# Changing a minibinder against an HTH cro/C1-type domain-containing protein

The target is an HTH cro/C1-type domain-containing protein.

Target sequence: MQYLQIGLKRVHGYGDNMEQKIKQDEIFIGQNIRRLRKEKGIRQTEMVALMQLQNVSVTREALVKIERGIQHIQASQLRAIRNVLKTTYDELLK

Starting binder, the first template: MELSEEELEKIRERKRELAFEFIDILLKNANPSEEMVEKLYKAGVGIAENPDKYFEDLMDAFDAVENEIDPEIIKKLDDILIKIAQ

A model of the two together, with the target as the first chain:
């Protein structure tokens, strides 16, 4: 199972257009995470530590891959990121 | 406790080597602004002592010029970034 696929598939439900949108959203989600983290002055190592306090497995290397759009984001990771950044899923998916 | 000063300096030098390799590849494949080139070289010099700060500068430069770079080279640059982050 792809890390974010369950939630994104439920948004639209059908067709080739949904798969293309999911691929775009993964890239933009990473960019949005990095932008929001930097705006809030949170270092990557601090963000990793705060996510680990929520019992979410993540390394600095994994966070770099997520922000670069190279690695799929697990639902638990995205929830922890939302909590650390004190933002909404709407902002992360924008 | 586990690492000698010599071993720590080898780790620092490895990060500098990776950062300058990243910068060399970036500058051979893109044309960042003169201001950005200066930031890149400062990041290469400083990465071992202040990795969190200067790693962001490497990523910012990459983000700014990524659309100029061939996808195969982008993969190479990302691989190096990941090694620096380790």
């Amino acid at each position: 199972m792809q890390y974010l696929q369950i939630g994104l598939k439920r948004v639209h439900g059908y067709g080739d257009n949904m798969e293309q949108k999911i691929k775009q959203d993964e890239i933009f989600i990473g960019q949005n995470i990095r932008r929001l983290r930097k705006e809030k002055g949170i270092r990557q190592t601090e963000m990793v530590a705060l996510m680990q306090l929520q019992n979410v497995s993540v390394t600095r290397e994994a966070l770099v891959k997520i922000e670069r759009g190279i690695q799929h984001i697990q639902a638990s990771q995205l929830r922890a990121i939302r909590n650390v950044l004190k933002t909404t899923y709407d902002e992360l998916l924008k | 406790m586990e690492l000698s000063e010599e071993e720590l300096e080898k780790i620092r030098e490895r990060k500098r080597e990776l950062a300058f390799e990243f910068i060399d590849i970036l500058l051979k494949n893109a044309n960042p602004s003169e201001e950005m080139v200066e930031k890149l070289y400062k990041a290469g010099v400083g990465i071992a002592e202040n990795p969190d700060k200067y790693f962001e500068d490497l990523m910012d430069a990459f983000d700014a010029v990524e659309n100029e770079i061939d996808p195969e080279i982008i993969k190479k640059l990302d691989d190096i970034l990941i090694k620096i982050a380790q």

All structures and binding effects here are computed predictions, not measurements.

## Candidate 1

Q: Is p.Asp52Asn, in binder helix 3, predicted to strengthen binding?

A: No, predicted binding gets far weaker. Asp52 rests against target Arg43 and Thr45, hydrogen-bonds to Thr45 and forms a salt bridge with Arg60. With asparagine, the binder cannot be placed reliably. The amide is similar in size but neutral, which suggests that negative charge matters beside these arginines. The template stays.

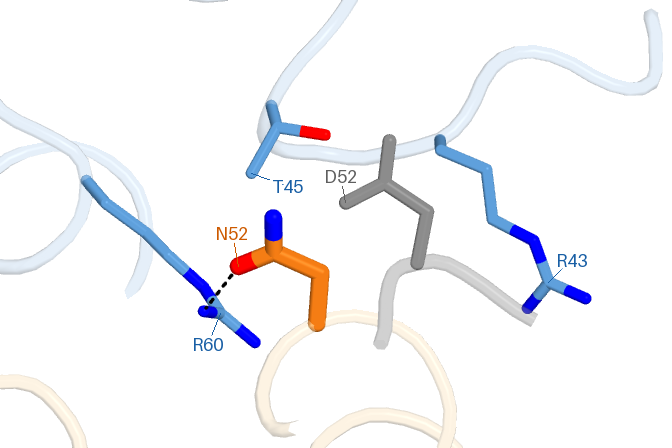
The change p.Asp52Asn (old side chain gray, new orange) is shown with target Arg43, Thr45 and Arg60 (blue). The close-ups each come from a single predicted structure, whose polar contacts are dashed; the text counts only contacts that most of the models share.

## Candidate 2

Q: What is the predicted effect of p.Asp78Tyr with p.Gln86Arg?

A: Negative, and strongly so. In the template, Asp78 of helix 4 pairs with target Arg68 and touches Ile70, while the terminal Gln86 hydrogen-bonds to target Glu61. The candidate yields no trustworthy complex. Losing a salt bridge is a plausible cause, but either change could be responsible, and neither is kept.

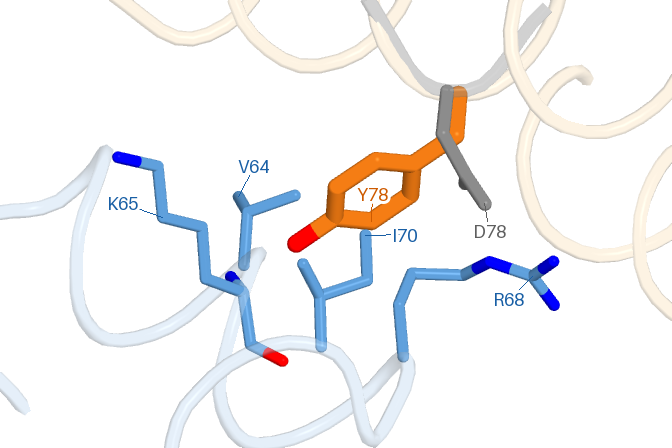
Overlaid on the template's pose, p.Asp78Tyr appears with target Val64, Lys65, Arg68 and Ile70.

## Candidate 3

Q: What is the binding verdict on p.Lys53Glu with p.Ile82Asp?

A: Unfavorable: much weaker predicted binding. Binder Lys53, in helix 3, only grazes target Arg43, whereas binder Ile82, in helix 4, lies against target Glu61 and Lys65. The new contacts are uncertain. Aspartate may cost nonpolar packing and repel Glu61, though it is not tested alone. Both changes are dropped.

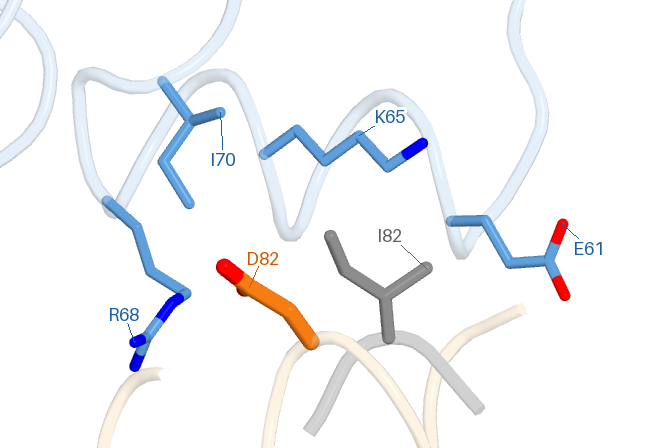
The change p.Ile82Asp is shown with target Glu61, Lys65, Arg68 and Ile70.

## Candidate 4

Q: Do p.Glu56Asp and p.Phe62Leu, both in helix 3, strengthen modelled binding?

A: Yes, they strengthen it. Asp56 keeps the salt bridges to target Arg34 and Arg37 and adds a backbone hydrogen bond with Arg34, despite approaching the target's like-charged Glu67. Leu62 leans on target Arg68 as phenylalanine does. The shorter acid may fit more snugly, but the credit belongs to the pair. This candidate becomes the template.

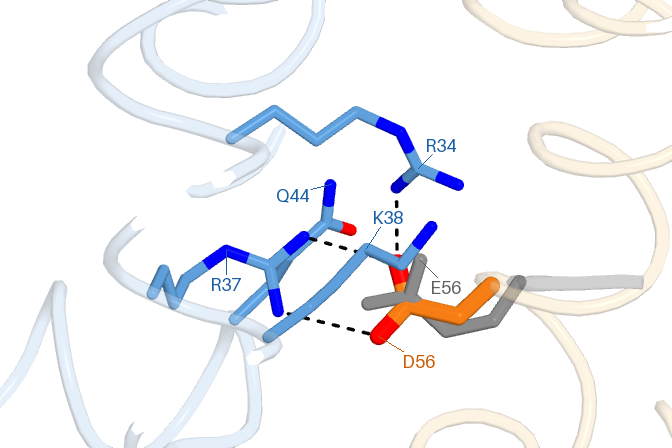
The change p.Glu56Asp is shown with target Arg34, Arg37, Lys38 and Gln44.

## Candidate 5

Q: What is the computed effect of p.Asp52Glu with p.Lys53Trp?

A: Neutral. Glu52 retains the packing against target Arg43 and Thr45 and one hydrogen bond to Thr45, but loses the backbone hydrogen bonds with both. Trp53 gives up lysine's contact with Arg43. A longer acid seems tolerable at binder position 52, at least in this pairing. The template is unchanged.

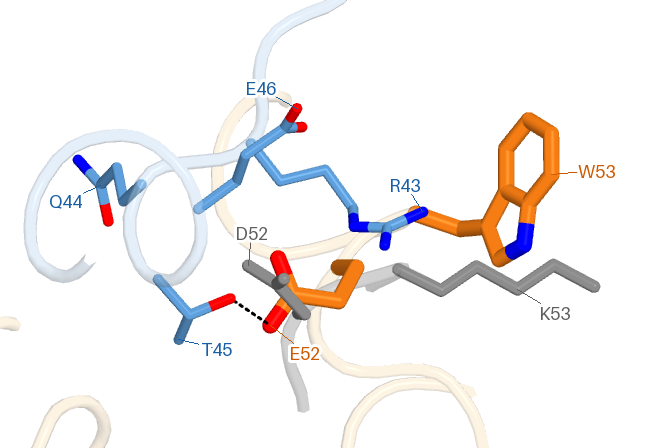
The changes p.Asp52Glu and p.Lys53Trp appear with target Arg43, Gln44, Thr45 and Glu46.

## Candidate 6

Q: What is the verdict on p.Ile74Phe, in helix 4?

A: Unfavorable: far weaker computed binding. Ile74 only brushes target Arg68, yet phenylalanine leaves the binder without a dependable placement. So light a contact does not explain the loss, though the ring may crowd its surroundings. Isoleucine stays.

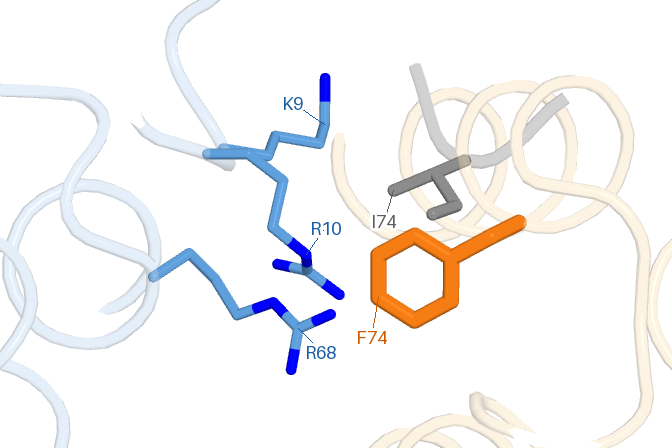
The change p.Ile74Phe is shown with target Lys9, Arg10 and Arg68.

## Candidate 7

Q: Does p.Asp60Tyr, in helix 3, strengthen predicted binding?

A: No, it weakens it greatly. Asp60 forms salt bridges with target Arg34 and Lys38, one helical turn apart. A bulky, neutral tyrosine cannot balance those charges, which may be why no convincing complex emerges. The template keeps Asp60.

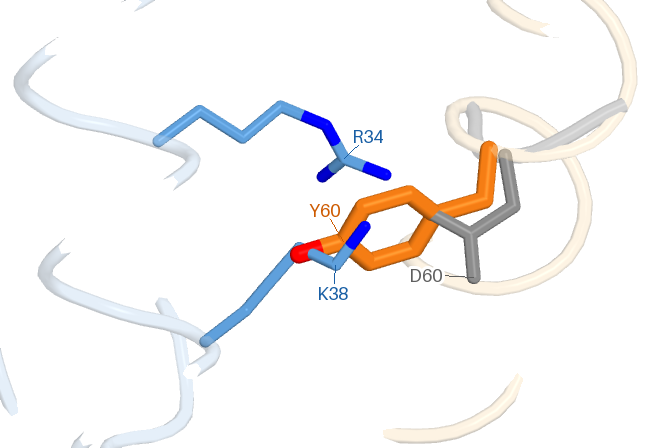
Overlaid on the template's pose, p.Asp60Tyr appears with target Arg34 and Lys38.

## Candidate 8

Q: How does p.Asp78Glu affect modelled binding?

A: Negatively. Glu78 preserves the salt bridge to target Arg68 and the contact with Ile70, and even adds packing against Arg68. These contacts do not account for the decline; perhaps the longer side chain must adopt a strained shape to make them. Asp78 stays.

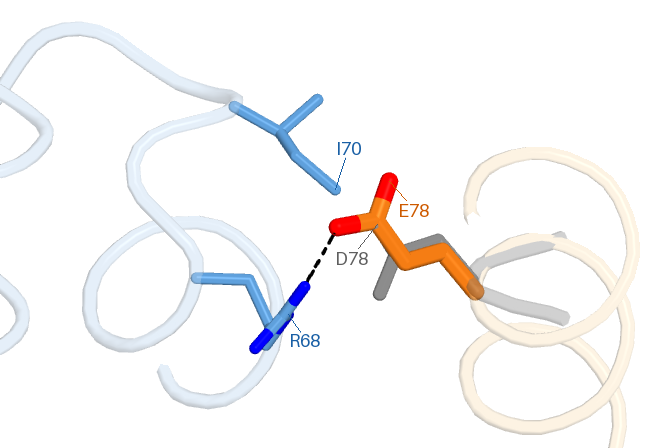
The change p.Asp78Glu is shown with target Arg68 and Ile70.

## Candidate 9

Q: What is the binding verdict on p.Asp78Glu with p.Ile82Leu?

A: Unfavorable: predicted binding falls sharply. The template's Asp78 meets target Arg68 and Ile70, and its Ile82 meets target Glu61 and Lys65, but the candidate has no reliable arrangement. Since p.Asp78Glu alone costs less, leucine appears to add harm, possibly because its different branching fits this surface poorly. Neither change is kept.

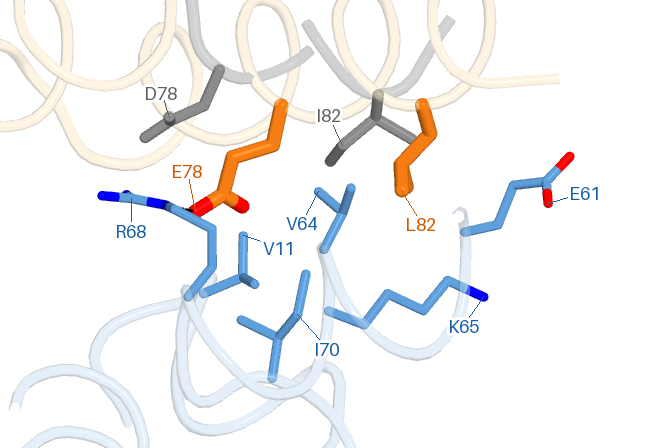
The changes p.Ile82Leu and p.Asp78Glu appear with target residues including Glu61, Lys65, Arg68 and Ile70.

## Candidate 10

Q: Is p.Asp63Glu, in helix 3, expected to strengthen binding?

A: Yes, predicted binding gets stronger. Asp63 forms salt bridges with target Arg34 and Arg68, whereas Glu63 pairs with Arg34 alone. Losing a partner does not itself explain a gain, but the extra reach may give the remaining bridge better geometry. This candidate becomes the template.

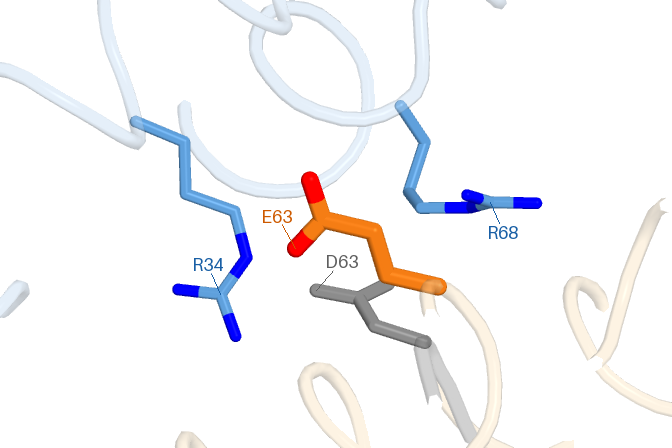
The change p.Asp63Glu is shown with target Arg34 and Arg68.

## Candidate 11

Q: What is the predicted effect of p.Asp52Gln with p.Lys53Asn?

A: Negative. Gln52 still touches target Thr45 but loses aspartate's hydrogen bond to it and the packing against Arg43. Asn53 turns a glancing contact with Arg43 into a hydrogen bond, apparently without compensating. The result fits a preference for an acid at binder position 52, and the template stands.

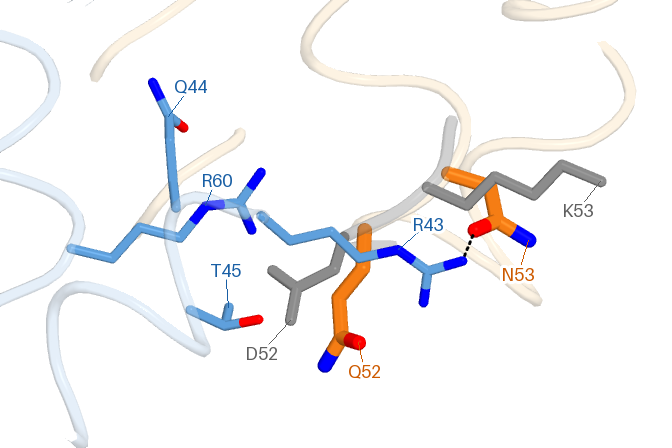
The changes p.Asp52Gln and p.Lys53Asn appear with target Arg43, Gln44, Thr45 and Arg60.

## Candidate 12

Q: What is the verdict on p.Glu66Tyr, in helix 3?

A: Unfavorable: much weaker modelled binding. Glu66 forms a salt bridge with target Arg68, while tyrosine finds no lasting partner. The binder shifts, and its Lys15 comes close to the target's likewise positive Arg60. The ring seems unable to maintain a polar link to Arg68. Glu66 stays.

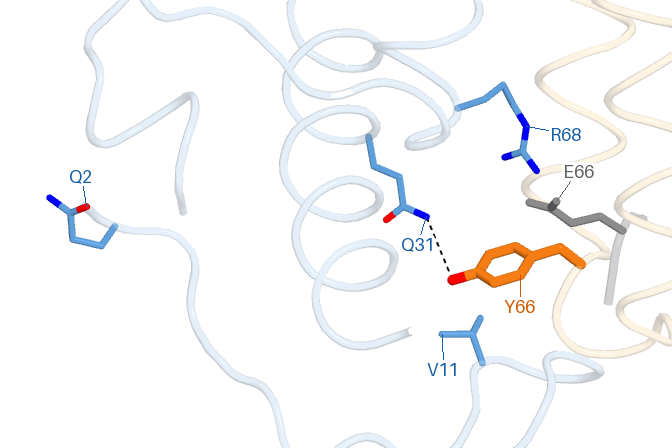
The change p.Glu66Tyr is shown with target Gln2, Val11, Gln31 and Arg68.

## Candidate 13

Q: Do p.Asp24Gly and p.Lys53Ile strengthen computed binding?

A: Yes, together they strengthen it. Binder position 24, in helix 1, has no consistent target contact before or after, and Ile53 skims target Arg43 just as lysine does. The contacts leave the gain unexplained. Removing a positive charge near Arg43 might help, but neither change is isolated. Both enter the template.

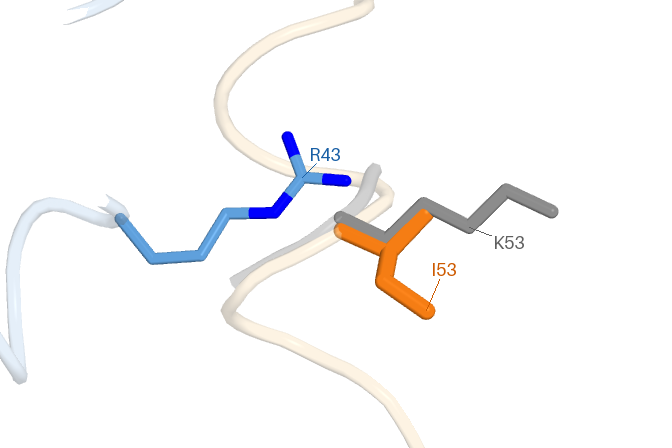
The change p.Lys53Ile is shown with target Arg43.

## Candidate 14

Q: What is the expected effect of p.Asn50Gln, in a binder loop?

A: Neutral. Neither amide holds a contact with the target, so the extra length probably matters little. Binder Lys15 approaches target Arg60, like charge to like, with no evident net cost. The template keeps Asn50.

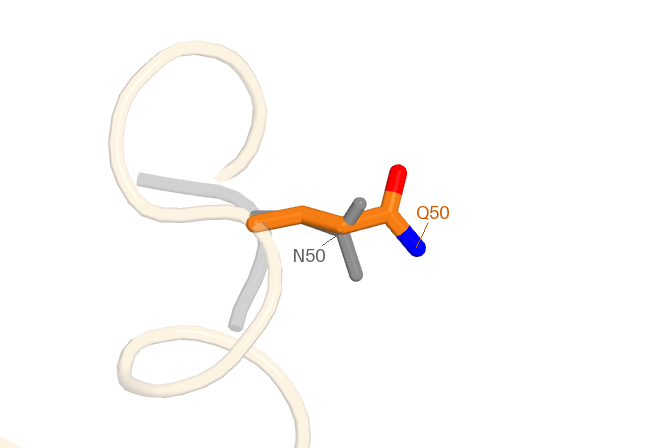
The change p.Asn50Gln is shown with the old binder laid onto the new pose and no target residue near enough to draw.

## Candidate 15

Q: What is the binding verdict on p.Asp52Glu with p.Asp60His?

A: Unfavorable: far weaker predicted binding. In the template, Asp52 engages target Arg43 and Thr45, and Asp60 bridges target Arg34 and Lys38. The candidate's placement is uncertain. Because Glu52 is tolerated in candidate 5, suspicion falls on replacing Asp60 with a mostly neutral histidine, although the backgrounds differ. Both changes are dropped.

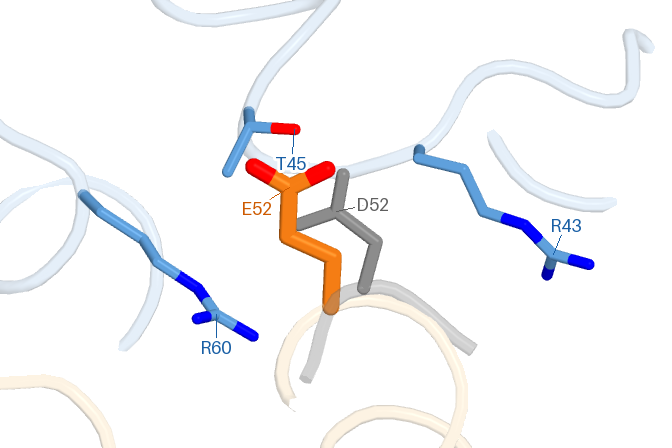
Overlaid on the template's pose, p.Asp52Glu appears with target Arg43, Thr45 and Arg60.

## Candidate 16

Q: Are p.Asp52Ala and p.Glu63Gln predicted to strengthen binding?

A: No, predicted binding gets much weaker. Ala52 loses the hydrogen bond to target Thr45 and hardly reaches Thr45 or Arg43. Gln63 reduces the salt bridge with target Arg34 to a faint touch. Removing two acids from a basic surface is the likely cause, with each one's share unknown. The template stays.

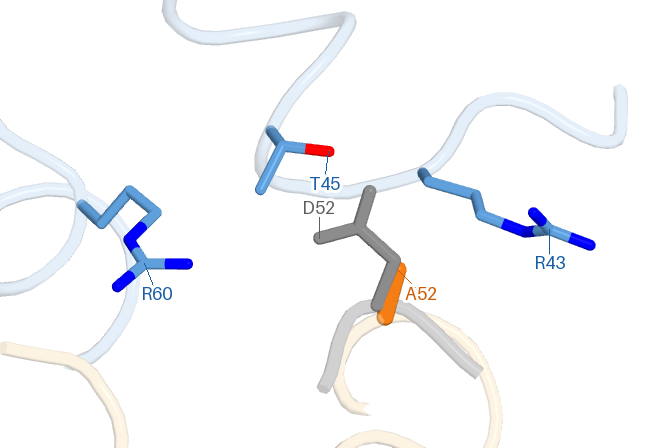
The change p.Asp52Ala is shown with target Arg43, Thr45 and Arg60.

## Candidate 17

Q: What is the modelled effect of p.Glu66Gln with p.Asn67His?

A: Neutral. Gln66 replaces the salt bridge to target Arg68 with a hydrogen bond, and its helix 3 neighbor at position 67 has no stable target contact in either form. Set beside the tyrosine result, this suggests that binder position 66 needs a polar link more than a full charge. Neither change is adopted.

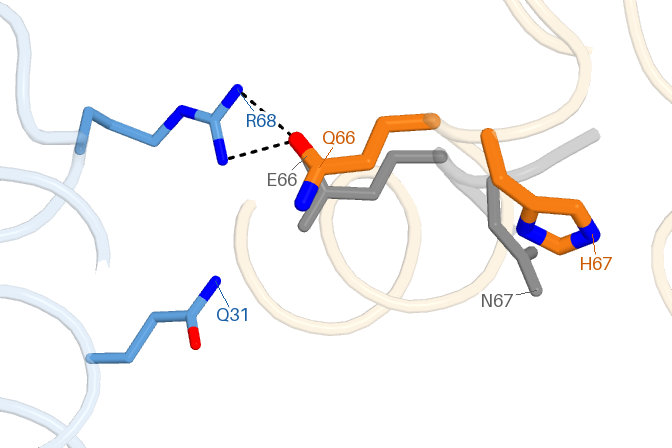
The changes p.Glu66Gln and p.Asn67His appear with target Gln31 and Arg68.

## Candidate 18

Q: What is the verdict on p.Ile53Gln with p.Asp56Gln?

A: Unfavorable: a large drop in computed binding. Binder Ile53 only grazes target Arg43, but the template's Asp56 now forms salt bridges with target Arg34, Arg37 and Arg43, plus its backbone hydrogen bond with Arg34. No reliable complex emerges with the glutamines. Since position 53 accepts quite different side chains, neutralizing Asp56 is the likelier cause. The template stands.

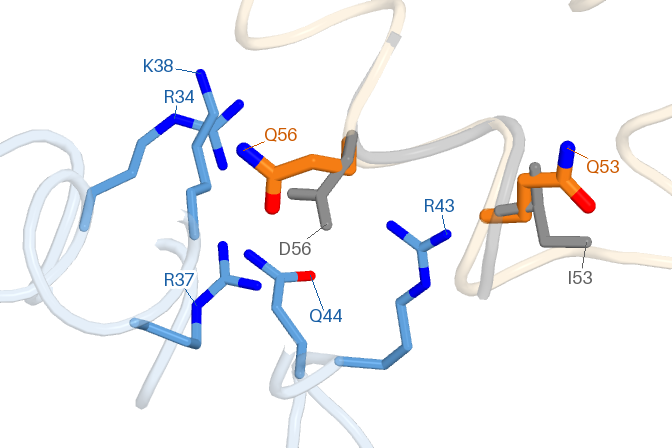
Overlaid on the template's pose, p.Asp56Gln and p.Ile53Gln appear with target Arg34, Arg37, Lys38, Arg43 and Gln44.

## Candidate 19

Q: Do p.Asp56Tyr and p.Leu62Gln strengthen predicted binding?

A: No, it becomes far weaker, and the binder's position is left in doubt. Tyrosine removes the acid facing target Arg34, Arg37 and Arg43, while glutamine puts a polar group where Leu62 rests on target Arg68. Either loss could contribute, and neither change is kept.

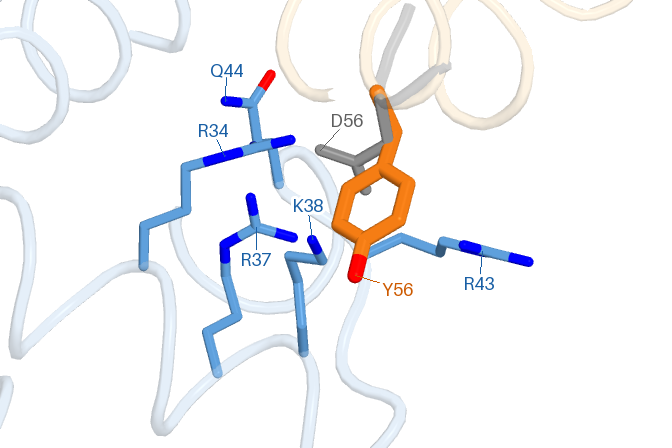
Overlaid on the template's pose, p.Asp56Tyr appears with target Arg34, Arg37, Lys38, Arg43 and Gln44.

## What this target wants from a binder

The best design is candidate 13, predicted to bind far better than the start. It carries p.Asp24Gly, p.Lys53Ile, p.Glu56Asp, p.Phe62Leu and p.Asp63Glu.

Final sequence: MELSEEELEKIRERKRELAFEFIGILLKNANPSEEMVEKLYKAGVGIAENPDIYFDDLMDALEAVENEIDPEIIKKLDDILIKIAQ

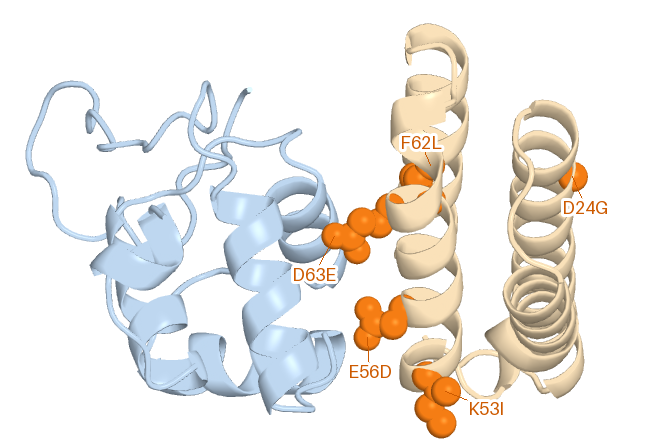
The final complex shows the target in pale blue and the binder in pale orange, with side chains that differ from the start as orange spheres.

The predictions favor an acidic face on binder helix 3. Asp56, Asp60 and Glu63 converge on target Arg34, with Asp56 also reaching target Arg37 and Arg43, and Asp60 reaching target Lys38. Binder position 52 favors an acid that hydrogen-bonds to target Thr45. Target Arg68 pairs with binder Asp78 and Glu66, although glutamine appears adequate at 66. The preferred length depends on the site: glutamate does better at 63 and aspartate at 78.

Nonpolar side chains complete the modelled interface. Binder Leu62 lies against target Arg68, and binder Ile82 against target Glu61 and Lys65. The binder's Phe55 meets target Gln44, Arg60 and Val64, and its Met59 meets target Arg34 and Arg68, though neither position is varied.

The predictions argue against removing the binder's acids at 52, 56 or 60, placing aromatic rings at 56, 60, 66, 74 or 78, and exchanging Ile82 for aspartate or even leucine. Several of these warnings rest on paired changes, so they are less certain than those drawn from a single change.